Q: The target is the cell division protein ZapA from Bacteroidota, possibly a single domain of it: MENEEKQNITVKVAGNVFPLEIIGSQEEFYRTAENIFKQKIEYYEKKYTESPRNAIIAMAGYDITVCFLRYINSIDNSNVIRELEELL

The starting design is an 89-residue minibinder: GIKDEIRSLKSQRRRVNNFTVAPLMIEFQAHLAELGILRAKNEGGDEEIDAAIAETKAAARAVLQELQKGLDEANDLQARIDALEAELQ

Folding the sequences together gives this model.
Amino acid sequence: MENEEKQNITVKVAGNVFPLEIIGSQEEFYRTAENIFKQKIEYYEKKYTESPRNAIIAMAGYDITVCFLRYINSIDNSNVIRELEELL
Amino acid sequence: GIKDEIRSLKSQRRRVNNFTVAPLMIEFQAHLAELGILRAKNEGGDEEIDAAIAETKAAARAVLQELQKGLDEANDLQARIDALEAELQ
Repeated sequence: MENEEKQNITVKVAGNVFPLEIIGSQEEFYRTAENIFKQKIEYYEKKYTESPRNAIIAMAGYDITVCFLRYINSIDNSNVIRELEELL
Repeated sequence: GIKDEIRSLKSQRRRVNNFTVAPLMIEFQAHLAELGILRAKNEGGDEEIDAAIAETKAAARAVLQELQKGLDEANDLQARIDALEAELQ
């Protein structure tokens, strides 16, 4: 059986710490998201060394949003509703 | 012709994905994130936090109802594309 119990975790997003309660089986998903966003921020920090922090975060967020749009237009999303309902 | 119709249907499906499906998926994630934050704060069953959780869950469910409609439309467009592409074989 999959772990459906709630779990408290702490995520670090752009240097900010957020406590969240999540479904325990989802922890790896949140850790992966945390790492991807961190990598995008570090990428833009190295590329634009004189840009202010908020501009770097905005570039990282926008880049991921474009990636999301490309992904959703390339796949069949027919089963997603059932999965999303389970997260409530 | 058939090729022009396929092109038009693909454009329509792309618009449904970009302007309906994607924004609703993003809105759902915002509600899910808010639920996680609210639940983490809810140490003693605070009545005001409990009400906010209930409201956020209801809003998330409403988003899923609209998302279902958008996904059904995108899937219908894809099925029509597939049928027309099969005619071109």

How does it sit on the target?

A: All structures and binding outcomes here come from computation, not from experiment. The binder uses two helices. On the first, Asn17 and Asn18 hydrogen-bond to target Asn73, while Ala22, Met25 and Ile26 gather around target Phe68. Phe28 and Leu32 cover target Leu84, Leu87 and Leu88, and Gly36, Arg39 and Ala40 meet a target strand at Leu20 and Glu21. The second helix, from Ala60 to Leu71, runs along target Leu88, Glu85, Leu84, Ile81 and Asn77.

Q: What do Asn17Ile, Phe28Leu and Arg39Lys do together?

A: Predicted affinity falls sharply, and no reliable pose emerges. Isoleucine cannot keep Asn17's hydrogen bond to target Asn73, leucine offers target Leu84 and Leu88 less surface, and lysine may miss the target Leu88 backbone that Arg39 reaches. Any of these could matter. The start remains the working design.

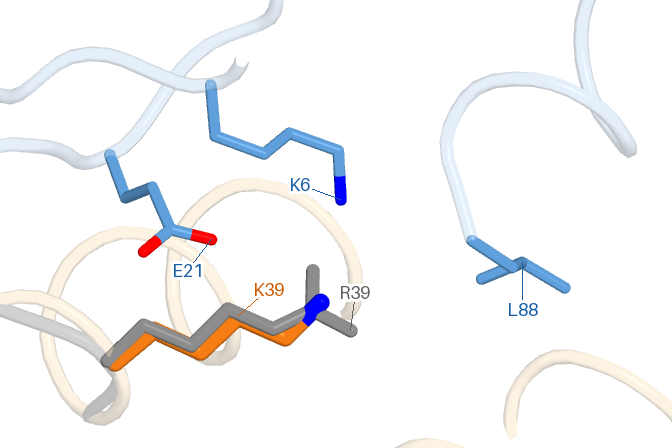
Arg39Lys near target Lys6, Glu21 and Leu88, with the old side chain gray, the new one orange and target residues blue. Only one of the repeated predictions is pictured each time, with dashes for its possible hydrogen bonds; the discussion ignores those that don't recur across predictions.

Q: What about Ala22Leu, Arg39Met and Leu64Phe?

A: They are expected to hurt badly, and the binder cannot be placed with confidence. Ala22 lies against target Phe68, and Leu64 against target Leu84 and Glu85, so larger side chains may crowd both sites. Methionine also gives up Arg39's hydrogen bond.

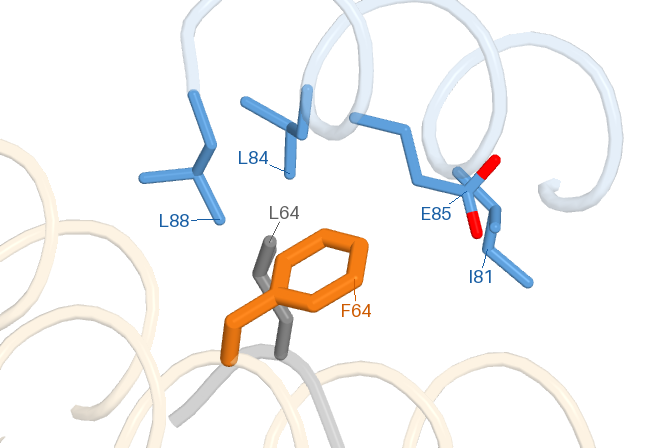
Leu64Phe beside target Ile81, Leu84, Glu85 and Leu88.

Q: And Arg14Pro, Asn18Arg and Ala40Glu?

A: Predicted binding is essentially unchanged, though the pose shifts. The long Arg18 trades a hydrogen bond with target Asn73 for bonds to target Asn77 and the backbone of Ile72 and Ile75. Pro14 and Glu40 make no lasting contact. Binder Ala22 and Met25 leave target Phe68, while binder Phe19 finds target Leu69 and Asn73. Gains and losses seem to cancel, and the start is kept.

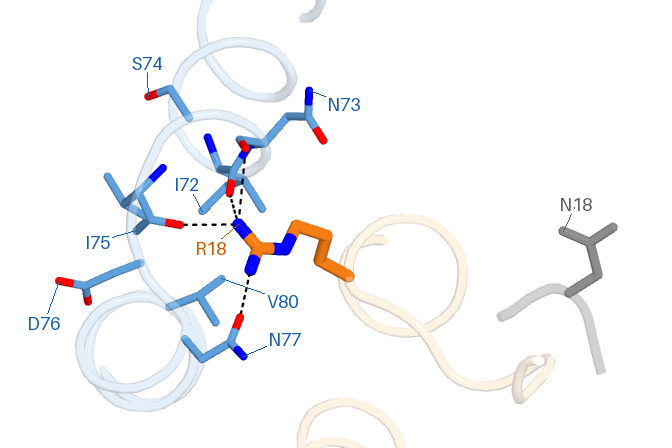
Asn18Arg near target Ile72, Asn73, Ile75 and Asn77, with the old binder laid onto the new pose.

Q: How does Ile26Leu with Asn75Asp fare?

A: The modelled interface improves, and this becomes the working design. Leu26, on the first helix, keeps the contact with target Phe68 using a shape that generally suits helices better. On the second, Asn75 only grazes target Asp76 and Ser78, whereas Asp75 hydrogen-bonds to target Asn77. Binder Leu71 also gains target Val80. The new bond is a plausible cause, but neither substitution appears alone.

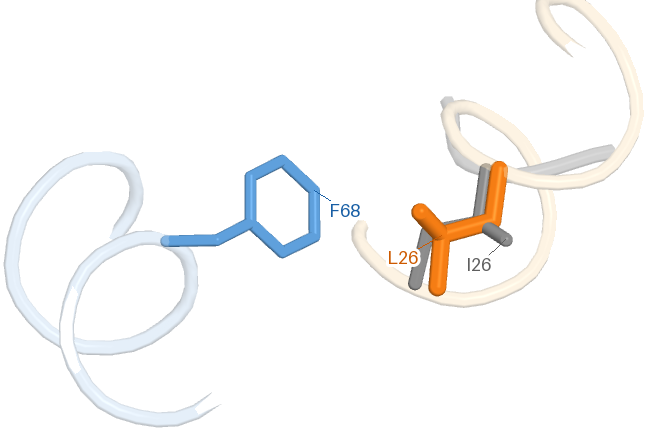
Ile26Leu beside target Phe68.

Q: What happens when Ile37Arg and Leu67Lys are added?

A: Predicted binding is greatly reduced, with no dependable pose. In the working design, Ile37 touches target Leu20 and Leu67 touches target Ile81. Both substitutions put a charge against a hydrocarbon side chain, which is probably costly.

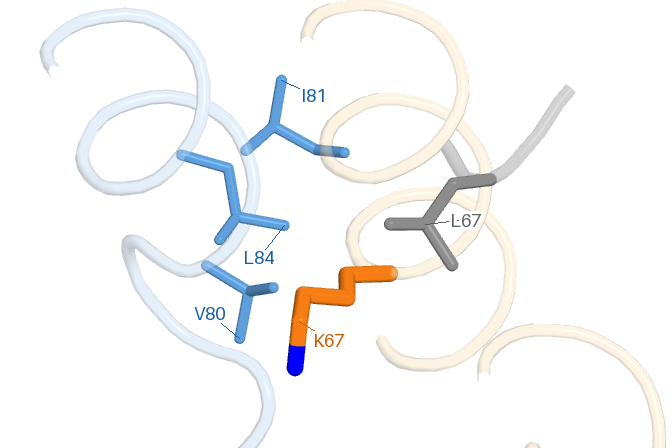
Leu67Lys near target Val80, Ile81 and Leu84, with the variant laid onto the earlier design's pose.

Q: How does Arg39Met with Ala40Tyr compare?

A: It is about level by the score, and is not adopted. Met39 still rests against target Glu21. It loses the bond to the backbone of target Leu88, but also removes a positive charge near target Lys6. Tyr40 keeps alanine's contacts with target Pro19 and Leu20 and adds Asn8. Arginine is therefore dispensable, at least alongside this tyrosine.

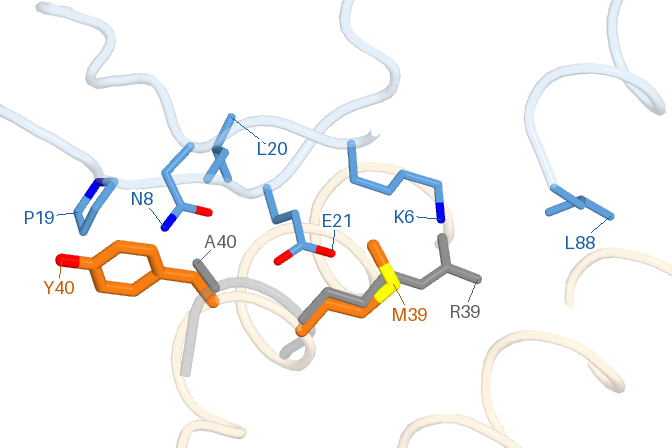
Ala40Tyr and Arg39Met among target Lys6, Asn8, Pro19, Leu20, Glu21 and Leu88.

Q: What comes of Asn18Gly and Ala60Leu?

A: The modelled interface deteriorates severely. Gly18 loses the hydrogen bond to target Asn73 and only brushes Leu69, and glycine tends to loosen a helix. Leu60 meets target Leu88 just as alanine does, so its bulk brings no new partner. Binder Asn17 picks up target Ile72, evidently without compensating.

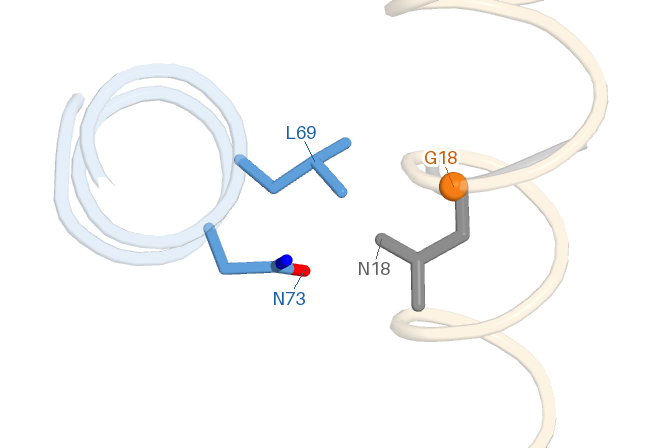
Asn18Gly near target Leu69 and Asn73.

Q: Next, Arg13Ala, Ile37Val and Leu71Phe?

A: This design is inferior by the score. Neither residue at binder position 13 holds a steady contact, and Phe71 meets the same target Asn77, Val80 and Ile81 as leucine. The visible loss is at the shorter Val37, which only skims target Pro19 and Leu20, though it may not be the sole cause.

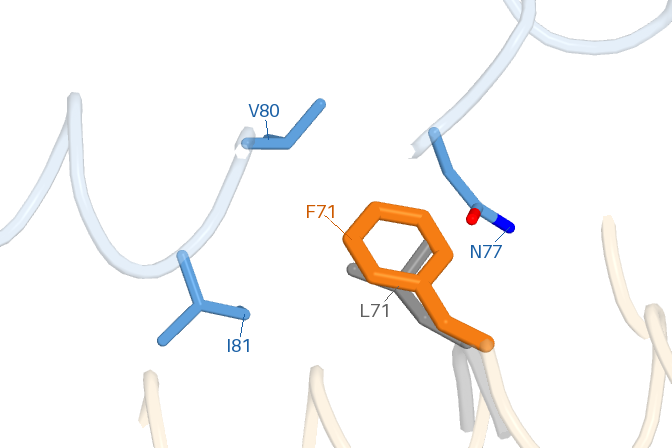
Leu71Phe against target Asn77, Val80 and Ile81.

Q: What is predicted for Arg39Gln with Gln68Tyr?

A: A steep fall in predicted affinity, and no trustworthy pose. Gln39 is shorter than arginine and may not reach target Leu88, while Tyr68 puts a large ring where binder Gln68 lies against target Ile81. Since one design tolerates losing Arg39, the tyrosine is a reasonable suspect, but an unproven one.

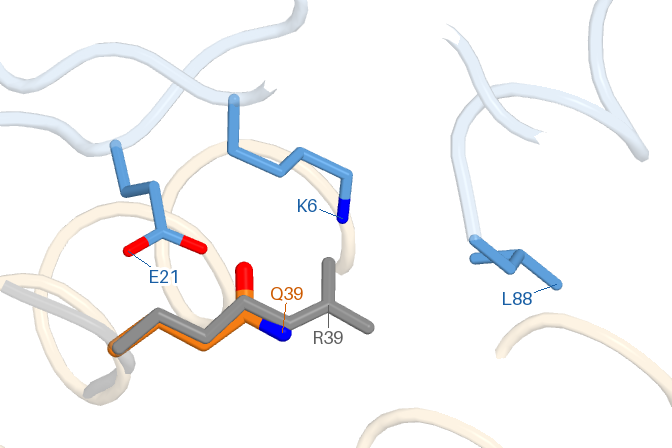
Arg39Gln near target Lys6, Glu21 and Leu88.

Q: And Phe28Trp with Leu64His?

A: The pair is expected to hurt greatly, and the pose becomes uncertain. Binder Phe28 and Leu64 both touch target Leu84, each from its own helix. A larger ring and a more polar neighbor may disrupt that shared hydrophobic patch.

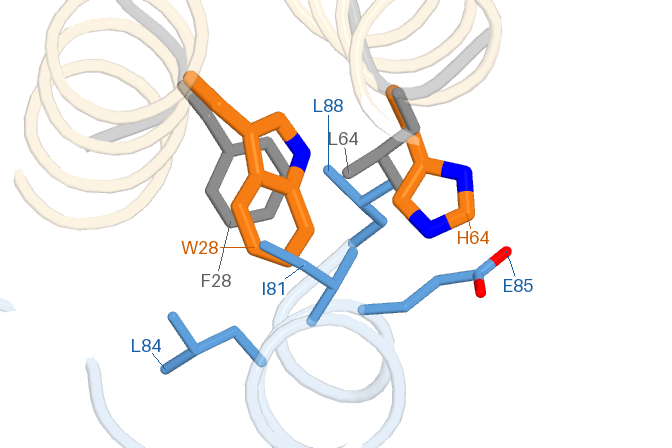
Phe28Trp and Leu64His around target Ile81, Leu84, Glu85 and Leu88.

Q: Where do Leu32Met and Leu35Glu lead?

A: To a design far inferior by the score. Met32 preserves the contact with target Leu87, but Glu35 loses leucine's faint touch on target Leu88. Binder Ala60 also loses that residue, and Arg39 no longer bonds to its backbone. Target Leu88 ends the chain, so an acid nearby might repel its terminal carboxylate as well as spoil its hydrophobic surroundings.

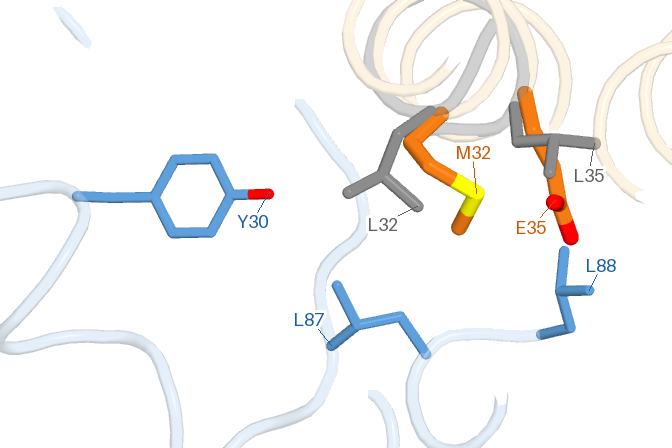
Leu32Met and Leu35Glu near target Tyr30, Leu87 and Leu88.

Q: What about Arg14Gln and Leu32Ile?

A: Predicted binding stays about the same, so the working design stands. Gln14, like arginine, only grazes target Asn73. Ile32 keeps target Leu87 and adds Leu88, while binder Ala60 loses Leu88, which looks like an even exchange of hydrophobic cover.

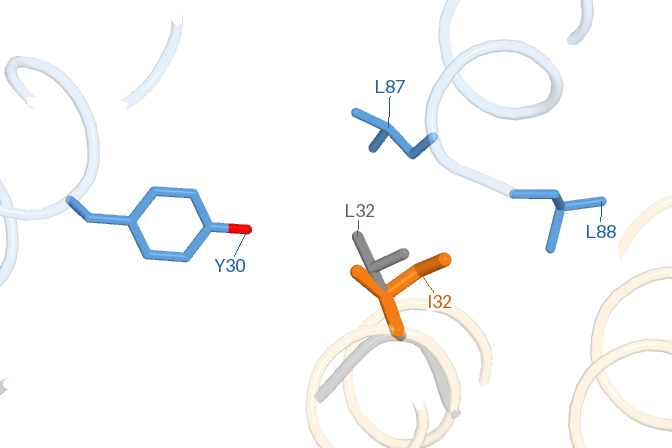
Leu32Ile near target Tyr30, Leu87 and Leu88.

Q: How do Asn17Val, Gly36Lys and Ala40Thr fare?

A: Predicted affinity drops a long way. Val17 touches target Ile72 and Asn73 but loses the hydrogen bond. Lys36 reaches target Leu20 and bonds to Tyr30, yet Gly36's backbone bond with target Glu21 disappears. Thr40 bonds to that backbone instead, and both it and binder Ile37 lose target Leu20. The new contacts seem a poor replacement for the original close fit.

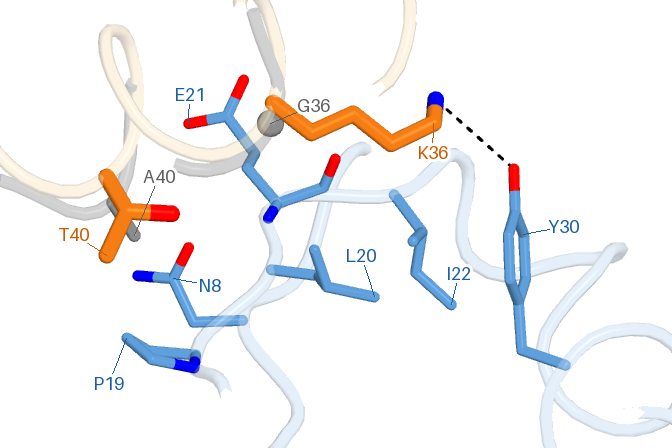
Ala40Thr and Gly36Lys near target Pro19, Leu20, Glu21 and Tyr30.

Q: What do Asn18Tyr and Ala40Glu do?

A: Predicted binding is reduced. Tyr18 still hydrogen-bonds to target Asn73 and adds Leu69, and Glu40 retains target Pro19 and Leu20. Binder Val21 gains target Ile72, while Asn17 fits less closely against target Asn73. These mixed changes do not clearly explain the decline.

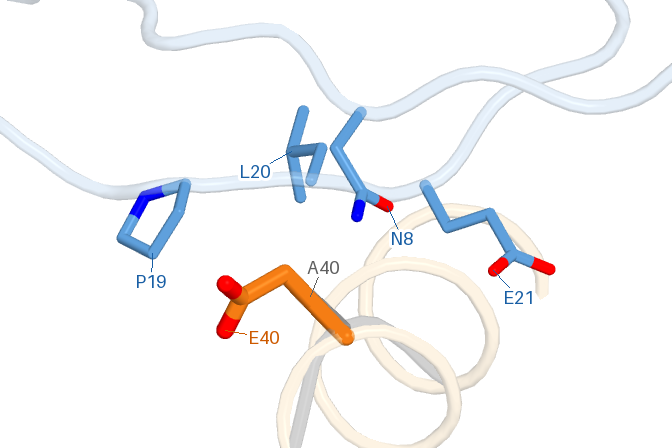
Ala40Glu near target Asn8, Pro19, Leu20 and Glu21.

Q: And Arg14Tyr with Ala22Met?

A: The modelled interface deteriorates drastically, leaving no convincing pose. Arg14 has only marginal contact with target Asn73, whereas Ala22 sits directly against target Phe68. Methionine may be too large there, as leucine may be, although the tyrosine cannot be excluded.

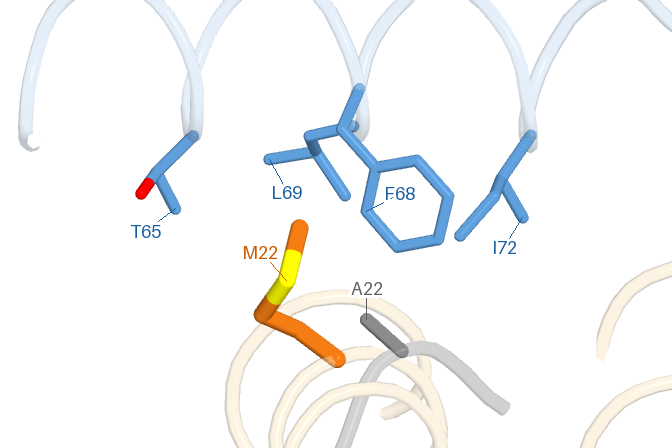
Ala22Met among target Thr65, Phe68, Leu69 and Ile72.

Q: What if Arg14Tyr comes with Arg13Leu?

A: Predicted binding is much reduced. Neither new side chain settles on the target. Binder Asn17 loses its close fit against target Asn73, and Met25 gains target Val80, but such small changes hardly explain the outcome. The result also weakens the case against Met22, since both designs share Tyr14.

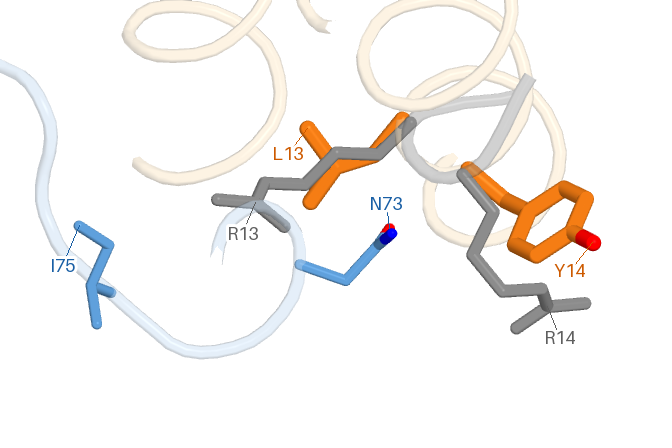
Arg14Tyr and Arg13Leu near target Asn73 and Ile75.

Q: How about Asn17Glu and Leu26Met?

A: They are expected to hurt substantially, and no pose is well supported. Glutamate is longer than Asn17 and cannot donate a hydrogen bond to target Asn73. The more flexible methionine may fit target Phe68 less snugly than Leu26. Their effects cannot be separated.

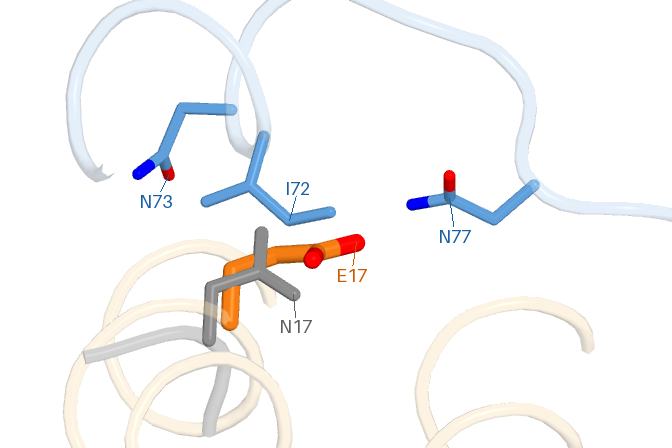
Asn17Glu near target Ile72, Asn73 and Asn77.

Q: What happens with Phe19Tyr, Gly36Ala and Leu77Tyr?

A: Predicted affinity rises, making this the working design. Ala36 keeps the backbone bond with target Glu21, and its methyl group reaches target Leu20, which binder Ile37 now leaves. Binder Arg39 gains contact with target Lys6. Binder positions 19 and 77 have no steady target contact before or after. Alanine, which also stabilizes helices, offers the simplest explanation, but the tyrosines could contribute indirectly.

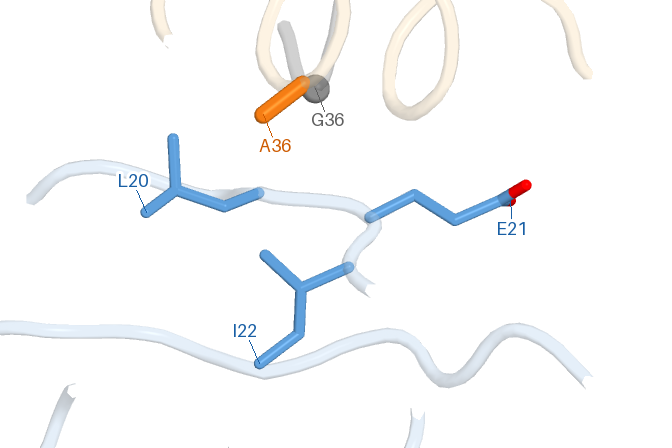
Gly36Ala beside target Leu20, Glu21 and Ile22.

Q: And Asn17Leu, Pro23Gly and Leu71Phe on that design?

A: The result is markedly inferior by the score. Leu17 still touches target Asn73 but cannot hydrogen-bond to it. Position 23 stays off the target, though glycine may make the first helix more flexible. Phe71 again meets target Asn77, Val80 and Ile81 without adding a partner.

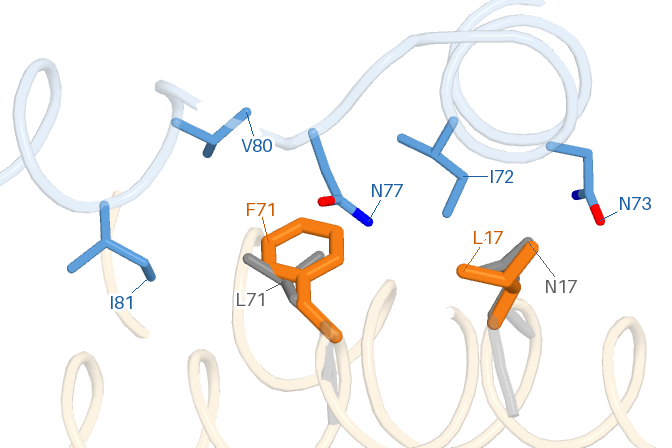
Leu71Phe and Asn17Leu near target Ile72, Asn73, Asn77, Val80 and Ile81.

Q: Which design is best overall?

A: The one carrying Phe19Tyr, Ile26Leu, Gly36Ala, Asn75Asp and Leu77Tyr. Its predicted binding is greatly improved over the start, and its interface is modelled with confidence.

Its sequence is: GIKDEIRSLKSQRRRVNNYTVAPLMLEFQAHLAELAILRAKNEGGDEEIDAAIAETKAAARAVLQELQKGLDEADDYQARIDALEAELQ

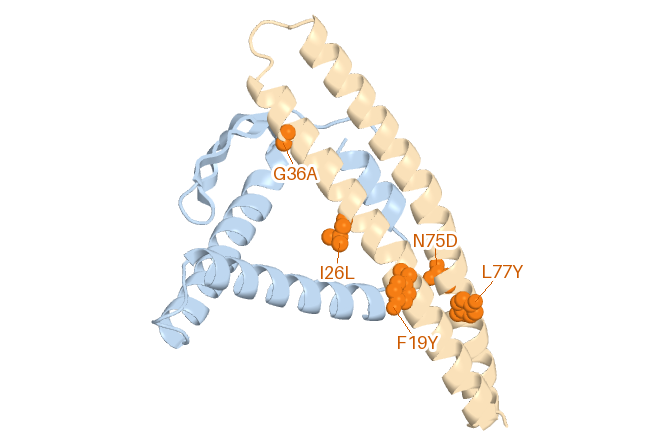
The whole final complex, with the target pale blue, the binder pale orange and side chains that differ from the start as orange spheres.

Q: What does this target want from a binder?

A: The predictions favor closely fitted hydrophobic side chains along the target's helical surface: binder Ala22, Met25 and Leu26 around target Phe68, and binder Phe28, Leu32, Ala60, Leu64, Leu67 and Leu71 over target Val80, Ile81, Leu84, Leu87 and Leu88. Isoleucine also appears acceptable at position 32.

They favor short polar partners for the target's asparagines, with binder Asn17 and Asn18 bonding to target Asn73 and binder Asp75 to target Asn77. Every design replacing Asn17 has much weaker predicted binding. At the strand, they favor a small binder residue 36 that touches target Leu20 while preserving the backbone bond to target Glu21. Binder positions 39 and 40 allow some variation.

The predictions argue against charges at binder positions 35, 37 and 67, extra bulk at 22, 28, 60, 64 and 71, tyrosine at 14 and new glycines in the first helix. Because substitutions always come in groups here, each of these preferences is an inference.